# Mutating a nanobody against the chemotaxis protein CheC

The target was the chemotaxis protein CheC from Candidatus Methylumidiphilus alinenensis, and the binder was a nanobody, a single antibody domain with the binding loops CDR1, CDR2 and CDR3. All structures and binding effects described here were predicted by computer and are not experimental results.

Target sequence: MFALNELQQDALLEIFNIGVGKAAAALSKMTSEEVLLSVPTIEFLEWQEARQHLPCGGKIICGISQRFEGPFTTEAVLMFPEDKSLEIIRYILQGDSLFDQLTEMEQEGLCEIGNIVLNACMAPIADIFSAEFHATMPEFRIGTSEHVLRIDMAQSNRVIMLMLVKLQMEKREIEGYLAFLSVLPDMQRLSANIDRFISELQKRVAR

Starting nanobody: EVQLVESGGGVVQPGGSLRLSCVASRILTDDDEMAWYRQTPGNQRDWLATIASRNPLYYADSVKGRFTVSRDNAKNTVYLQMNSLRPEDTALYYCRDLTENYWGQGTLVTVSS

Computed backbone of the complex, before any changes:
């Protein structure tokens, strides 16, 4: 029964676009190259259908996830193809390893990158909602996108909201993704926060 | 901490078949993701196939239709069935535990007449 109307969807996209912009800026600074963003998409998916809407198909990706718990809960994940994750982390750490797999130190470095990027994303979102969020420790995962997003582990018969943004690093021609996943009970609380944001915007415009 | 042991490699003629096995030192379940890769000297490892959580199967275009990945969790084993082998399939083949992020040491496959 839960659905966002067009105004609520537009507002939600604008709110997340602000946060994603901060995330892209943080990543751009760390990698010393421009990061371009797609227009965010929002999908309301039944659990069994979620796989069909995930990026990367069956390709192996690296993801760094954090759960943000506050007035609503969302799982935020920064994802890159595994081979491209090696390029990113070795540039940032100035590493010269000849191995074609991530070391444990490189995985910890990716977690630090994810922590910086995901918190840069959520900080303005928290401010807009006048809310505090508590972030879990960043967690590194490797596998298919459904595994990295924990869609393979979630309870069946639930409706999820998936917000997805493509990140493109121009110099290295790297395509990555920033995803937000929330389940239905938290959607009603999210909807209320969106309505408050819309109301505040309408007051400013009317003046 | 996780050990993966590949076996079943060898020399085979073009058009032939081999079945590779990968035995894990830990209990495997349907929630685990496992993959096969191959590597020629001087090159990075190429992804070939994945058996994903809850058993979806994915294949690289170069092997789709010829290779089949499967698992037998009772034996903690993942298989790669390779059919219609070609000389360009000659490589060192690796099993990978994606869930725990460990690699095996590889098994050599040589396709030659």
């Amino acid at each position: 029964m839960f659905a966002l109307n067009e105004l609520q969807q537009d507002a939600l996209l604008e709110i997340f676009n602000i946060g994603v912009g901060k995330a892209a800026a943080a990543l751009s600074k760390m990698t010393s190259e421009e990061v371009l963003l797609s227009v965010p998409t929002i999908e309301f998916l039944e659990w069994q259908e979620a796989r069909q809407h995930l990026p990367c198909g069956g390709k192996i990706i690296c993801g760094i996830s954090q759960r943000f718990e506050g007035p609503f809960t969302t799982e935020a994940v920064l994802m890159f193809p595994e081979d491209k994750s090696l390029e990113i982390i070795r540039y940032i750490l100035q590493g010269d390893s000849l191995f074609d797999q991530l070391t444990e130190m490189e995985q910890e470095g990716l977690c630090e990158i994810g922590n910086i990027v995901l918190n840069a994303c959520m900080a303005p979102i928290a401010d807009i909602f006048s809310a505090e969020f508590h972030a879990t420790m960043p967690e590194f995962r490797i596998g298919t996108s459904e595994h990295v997003l924990r869609i393979d582990m979630a309870q069946s018969n639930r409706v999820i909201m998936l917000m997805l943004v493509k990140l493109q690093m121009e110099k290295r021609e790297i395509e990555g993704y920033l995803a937000f996943l929330s389940v239905l009970p938290d959607m009603q609380r999210l909807s209320a926060n969106i309505d408050r944001f819309i109301s505040e915007l309408q007051k400013r415009v009317a003046r | 901490e996780v050990q993966l042991v590949e076996s079943g490699g060898g020399v085979v003629q073009p058009g032939g078949s081999l079945r590779l096995s990968c035995v894990a030192s830990r209990i495997l379940t349907d929630d685990d993701e496992m993959a096969w890769y191959r590597q020629t000297p001087g090159n990075q490892r190429d992804w070939l196939a994945t058996i994903a959580s809850r058993n979806p199967l994915y294949y690289a275009d170069s092997v789709k239709g010829r290779f089949t990945v499967s698992r037998d969790n009772a034996k903690n084993t993942v298989y790669l069935q390779m059919n219609s082998l070609r000389p360009e399939d000659t490589a060192l083949y690796y099993c990978r535990d994606l869930t725990e992020n460990y690699w095996g040491q590889g098994t050599l496959v040589t396709v030659s007449s």

The site on CheC included helical residues (R51, E82, E146, H147, D152), strand residues (I142, G143) and loop residues (G57 to I60, Q101, T144). Numbering ran sequentially along each chain and followed no antibody scheme. Each trial mutated the working design, meaning the best one found up to that point, and was compared with it.

## Trial 1

Mutating P to D at position 56 and E to Q at position 100 left the nanobody a stronger predicted binder. In CDR2, P56 had rested against target R51, whereas D56 formed a salt bridge with that arginine, despite also lying near the negative charge of target E146. Position 100, in CDR3, made no lasting contact before or after, although its neighbor T99 now leaned on target H147.

The salt bridge was a plausible source of the gain, but neither mutation was tested alone. Both were carried into the working design.

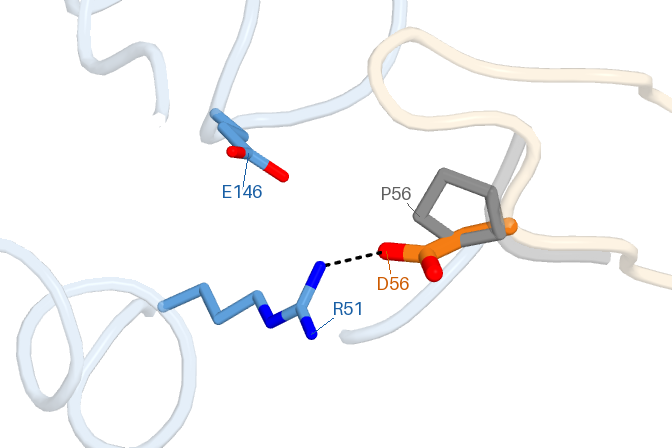
P to D at position 56, with the old side chain in gray, the new one in orange and target R51 and E146 in blue. Only one of the repeated predictions is pictured each time, with dashes for its possible hydrogen bonds; the description keeps to bonds found in a majority of the models.

## Trial 2

Once A to Y at position 52 and R to D at position 54 were in the sequence, predicted affinity was far lower. In CDR2, A52 had only grazed target T144, while R54 had lain against the similarly charged target R51. The variant could not be placed on CheC with confidence, so neither mutation could be singled out, and both were discarded.

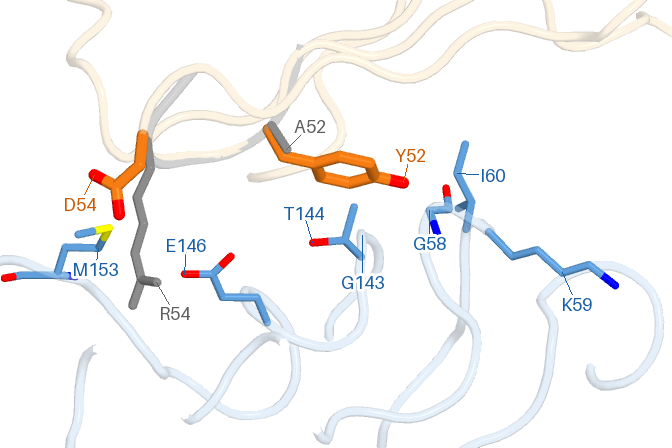
A to Y at position 52 and R to D at position 54, laid onto the working design's pose, with target G58 to I60, G143, T144, E146 and M153.

## Trial 3

Carrying A to Y at position 52 alone, the nanobody formed a far weaker modelled interaction than the working design did. Again no reliable binding arrangement emerged. Alanine's methyl group already reached target T144, so there was probably too little room for a tyrosine ring. A light contact need not mean spare space, and A52 stayed.

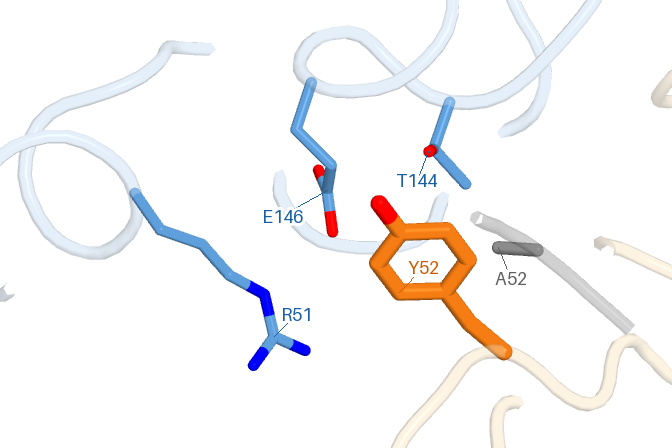
A to Y at position 52, with target R51, T144 and E146.

## Trial 4

Mutating Y to F at position 58 left the nanobody about as good a binder in the prediction. This CDR2 tyrosine had lain against target G58 and T144, and phenylalanine, which lacks the hydroxyl, kept only the contact with G58. Framework residues Q44 and R45 also lost, respectively, a contact and a backbone hydrogen bond with target D100. The hydroxyl appeared dispensable in this design, but removing it gained nothing, so Y58 was retained.

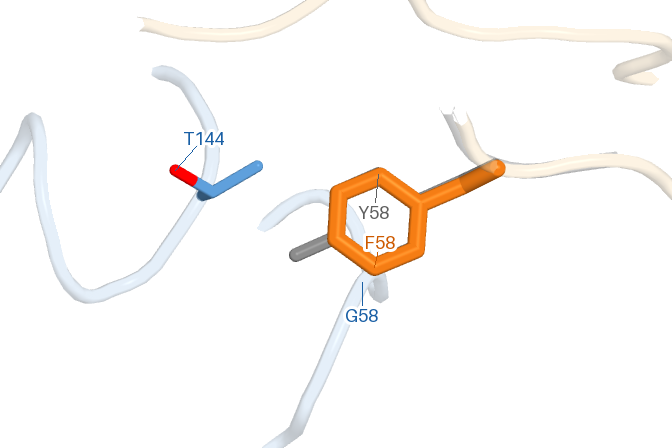
Y to F at position 58, with target G58 and T144.

## Trial 5

With R to D at position 54 as the only mutation, expected affinity was lower. Aspartate replaced an apparent repulsion from target R51 with a salt bridge, but it also sat near the acidic target E146, and binder T99 lost its contact with target H147. With D56 already in the loop, another carboxylate may have crowded too much negative charge into this region. The working design kept R54.

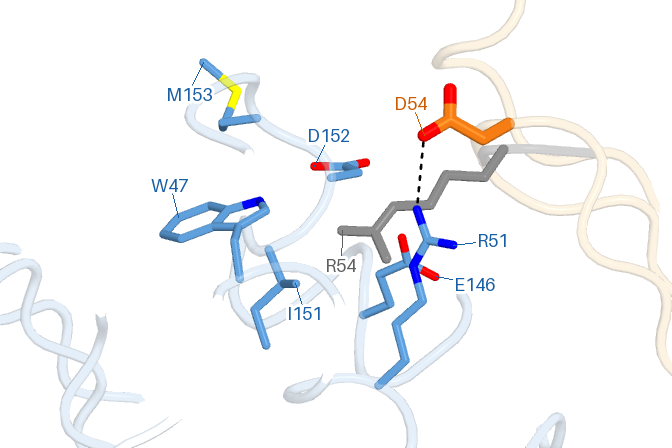
R to D at position 54, with target W47, R51, E146, I151, D152 and M153.

## Trial 6

Carrying A to Y at position 52 and Y to F at position 58, the nanobody had a far weaker predicted interaction with CheC. Both original residues had touched target T144, and no trustworthy complex was found for the variant. Since F58 alone had been neutral and Y52 alone very damaging, Y52 was the likely cause. Neither was kept.

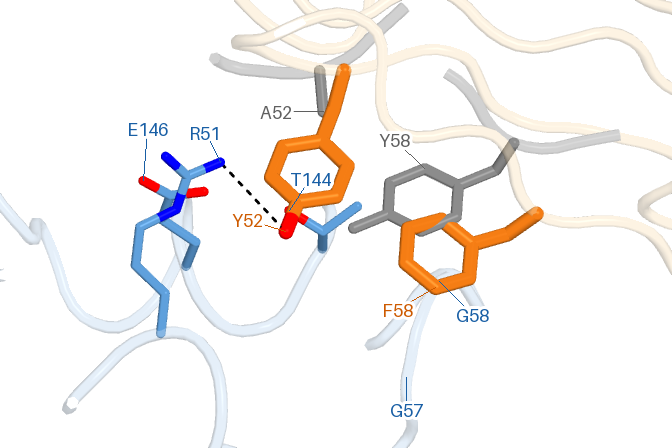
A to Y at position 52 and Y to F at position 58, with target R51, G57, G58, T144 and E146.

## Trial 7

Mutating A to Y at position 52 and N to L at position 101 left a far weaker predicted binder. N101, in CDR3, had rested on target I142, a reasonable partner for leucine. However, the variant's position on CheC was too uncertain to show whether they met. Y52 was enough to explain the loss, so the rejected pair said little about L101.

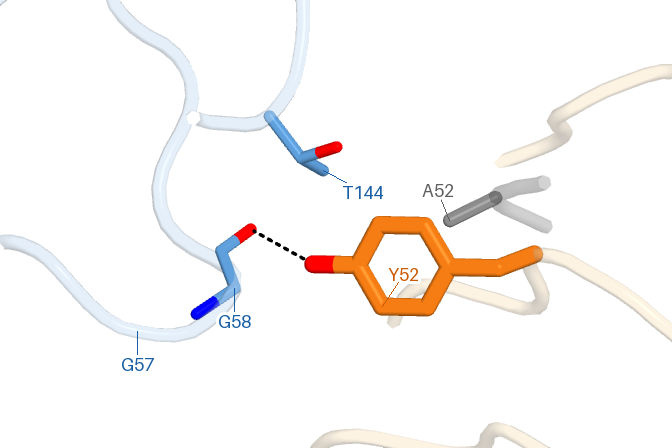
A to Y at position 52, with target G57, G58 and T144.

## Trial 8

Once R to D at position 54 and Y to F at position 58 were introduced, computed affinity was lower. This time D54 held no stable contact with the target, where arginine had lain against R51. F58 again touched target G58 but not T144. In the framework, R45 lost its backbone hydrogen bond to target D100, and W103 lost contact with target Q101.

The result resembled that of D54 alone and suggested that its salt bridge was not dependable. The working design stayed as it was.

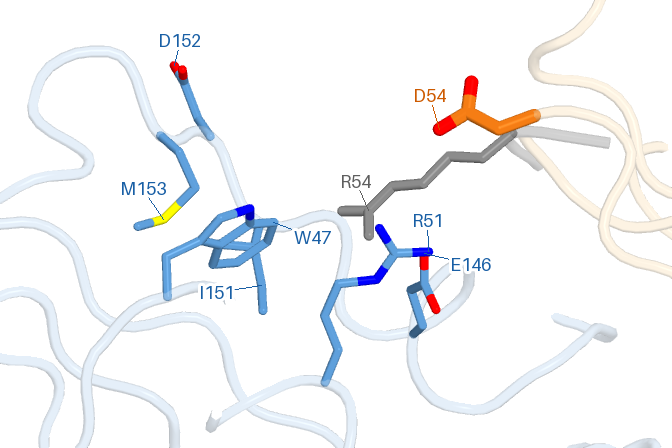
R to D at position 54, with target W47, R51, E146, I151, D152 and M153.

## Trial 9

Carrying R to Y at position 96, the nanobody formed a far weaker modelled interaction. R96, in CDR3, had made a salt bridge with target E82, and the variant had no dependable placement on CheC. Tyrosine has neither the positive charge nor the flexibility of arginine, so the charge pair was probably an anchor, though a poor fit of the ring could also have contributed. R96 was retained.

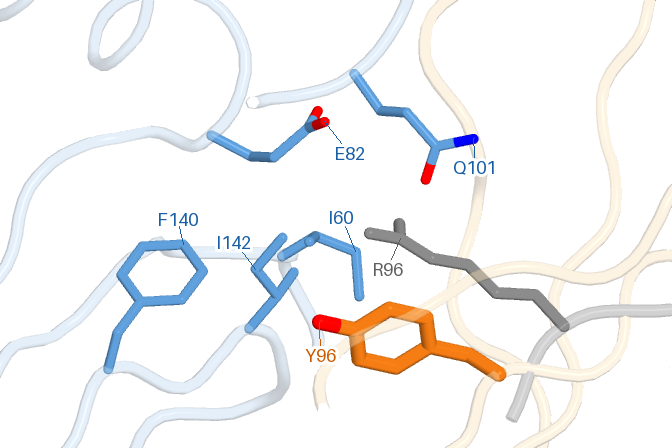
R to Y at position 96, with target I60, E82, Q101, F140 and I142.

## Trial 10

Mutating D to N at position 31 and E to D at position 33 left the nanobody a far weaker binder by prediction. In CDR1, D31 had merely brushed target H147. E33 had hydrogen-bonded to the backbone and side chain of target T144 while lying against T144 and H147.

No convincing complex remained. Aspartate keeps glutamate's charge but is one carbon shorter, so it may have fallen short of T144, although an effect of N31 could not be excluded. Both mutations were dropped.

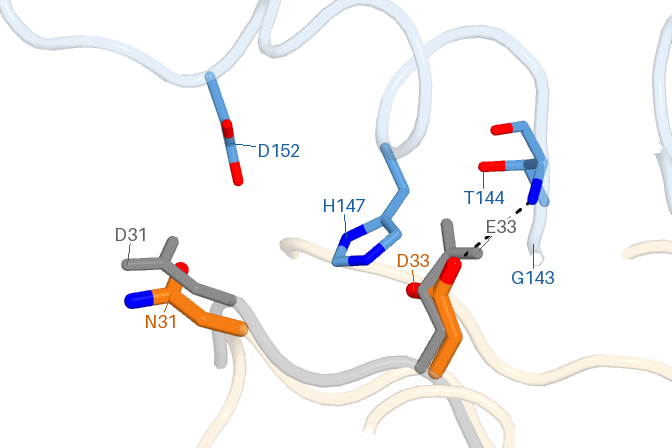
D to N at position 31 and E to D at position 33, with target G143, T144, H147 and D152.

## Trial 11

With E to L at position 33 in the sequence, predicted affinity was far lower, and the binding arrangement was again unresolved. Leucine offers bulk, but its side chain cannot form the hydrogen bonds that glutamate made with target T144. Together with the previous trial, this suggested that the position needed both reach and a polar tip. E33 stayed.

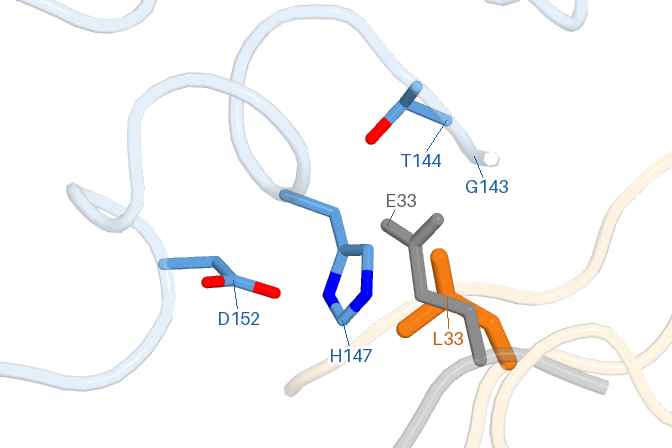
E to L at position 33, with target G143, T144, H147 and D152.

## Trial 12

Carrying L to Y at position 98, the nanobody formed a stronger predicted interaction than the working design did. In CDR3, L98 had touched only target I60. Tyrosine kept that contact, extended across target K59, G143 and T144, and hydrogen-bonded to the backbone of G58 and I60. Its ring apparently covered surface that leucine could not, while its hydroxyl found exposed backbone groups.

The framework contacts shifted too. Binder W47 settled against target G58 and K59 and hydrogen-bonded to the G58 backbone, while binder Q44 and R45 let go of target D100, giving up a salt bridge. Y98 joined the working design.

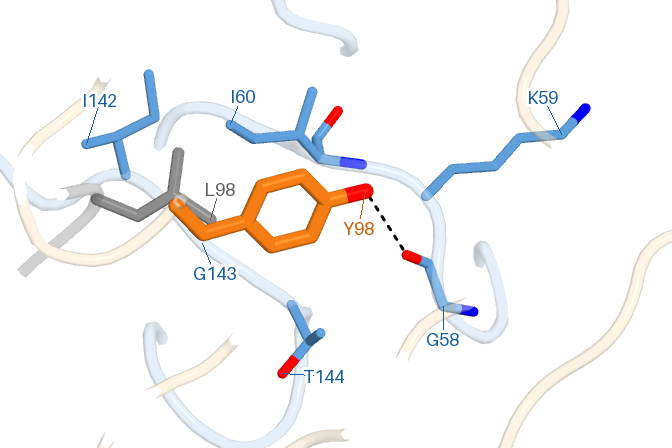
L to Y at position 98, with target G58, K59, I60, I142, G143 and T144.

## Trial 13

Mutating A to Y at position 52 and D to Y at position 56 left a far weaker predicted binder. A52 now lightly touched target T144 and E146, while D56 lay against R51 and E146 and kept its salt bridge to R51. The variant found no credible placement. Tyrosine at 56 could not supply that charge pair, but its cost could not be separated from that of Y52. Both were rejected.

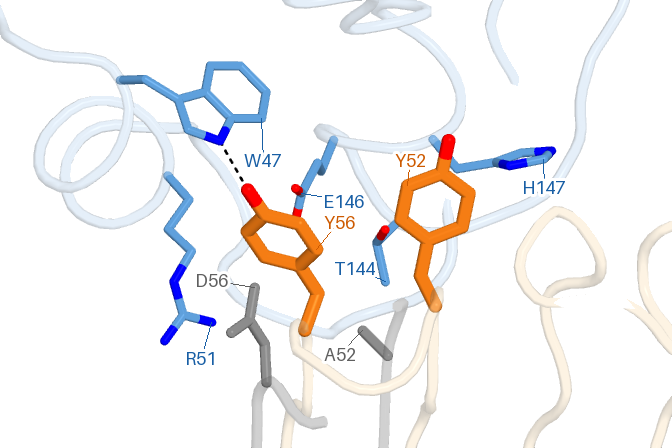
A to Y at position 52 and D to Y at position 56, with target W47, R51, T144, E146 and H147.

## Trial 14

Once R to D at position 54 and N to L at position 101 were in place, expected affinity was far lower. D54 formed a salt bridge with target R51, replacing a like-charge pairing. N101 had only skimmed target E82, Q101 and I142, whereas L101 pressed against Q107 and I142. These seemingly favorable contacts did not explain the loss. D54 had been harmful before, but L101's share was unknown, and neither was kept.

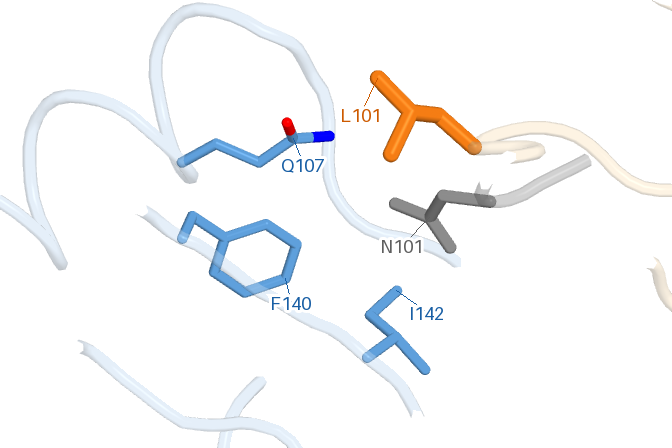
N to L at position 101, with the working design laid onto the variant's pose, beside target Q107, F140 and I142.

## Trial 15

Carrying A to Y at position 52 and Y to F at position 58, now alongside Y98, the nanobody formed a far weaker modelled interaction. In this working design, Y58 lay against target G57 and G58 and hydrogen-bonded to E146, a bond phenylalanine could not make. The variant could not be positioned reliably, like every other containing Y52, which again pointed to crowding near target T144. The pair was discarded.

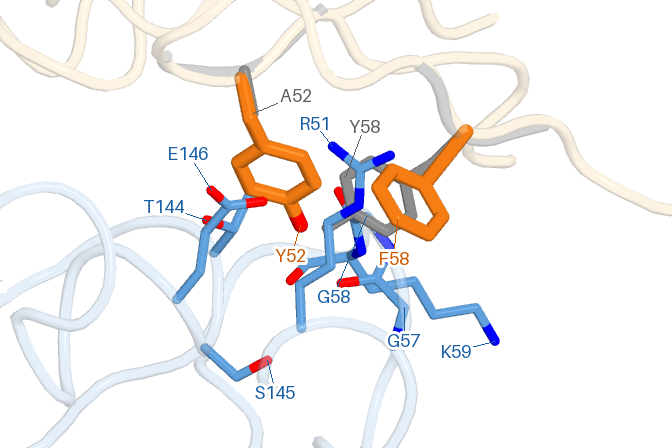
A to Y at position 52 and Y to F at position 58, laid onto the working design's pose, with target R51, G57 to K59 and T144 to E146.

## Trial 16

Mutating Y to L at position 98 and N to L at position 101 left the nanobody a far weaker predicted binder. Position 98 fell back to touching only target I60, losing its hydrogen bonds to the loop backbone, and L101 rested on target I142. Binder W47 and Y58 lost their hydrogen bonds to target G58 and E146, respectively, and D56 no longer pressed against target R51.

Binder R45 regained its salt bridge with target D100 and W103 hydrogen-bonded to target Q101, but these did not compensate. Undoing Y98 probably explained part of the loss, and L101 may have added to it. Neither mutation was kept.

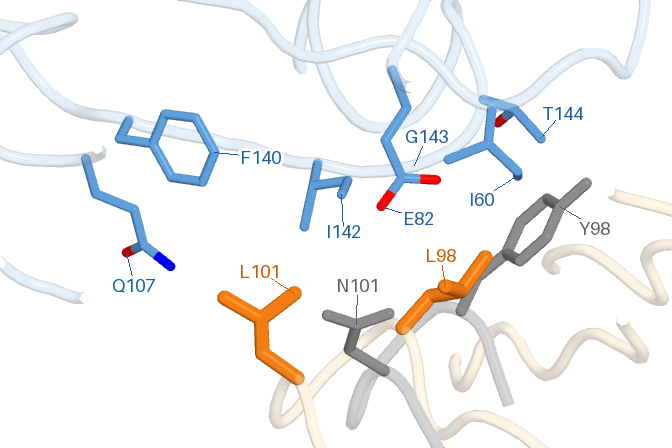
Y to L at position 98 and N to L at position 101, with target I60, E82, Q107, F140 and I142 to T144.

## The final design

The best design came from trial 12 and carried P to D at position 56, L to Y at position 98 and E to Q at position 100. It was predicted to bind far better than the starting nanobody, with moderate confidence in the modelled interface.

Final nanobody: EVQLVESGGGVVQPGGSLRLSCVASRILTDDDEMAWYRQTPGNQRDWLATIASRNDLYYADSVKGRFTVSRDNAKNTVYLQMNSLRPEDTALYYCRDYTQNYWGQGTLVTVSS

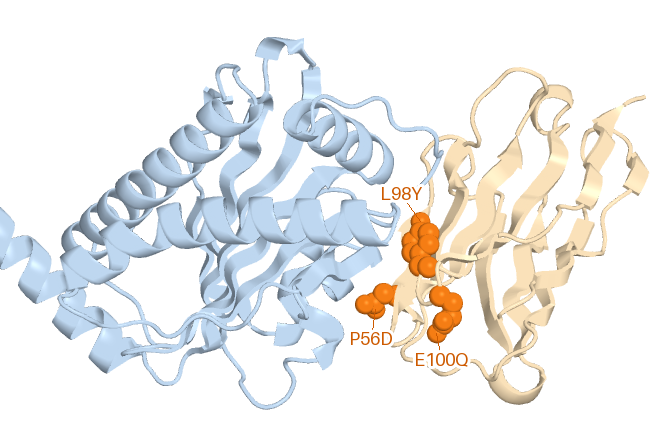
The final complex, with CheC in pale blue, the nanobody in pale orange and the side chains that differed from the start as orange spheres.

## What the predictions favored

The predictions favored a binder that hydrogen-bonded to the exposed backbone of CheC. Tyrosine at binder position 98 did so at target G58 and I60, supported by binder W47 and T50 at G58. Position 33 called for glutamate's long, polar side chain to reach target T144, and position 96 for arginine opposite target E82. Aspartate at 56 paired with target R51, although its benefit was never separated from that of Q100. An aromatic ring at 58 suited the target's glycine loop, with tyrosine also reaching E146.

The predictions argued against bulk at binder position 52, leucine at 33, tyrosine at 96 and aspartate at 54, even where the last formed a salt bridge. Aspartate at 33 and leucine at 101 appeared only in much poorer combinations and remained suspect. Across these trials, an attractive new contact was not enough by itself, and the favored design added contacts while preserving those of E33 and R96.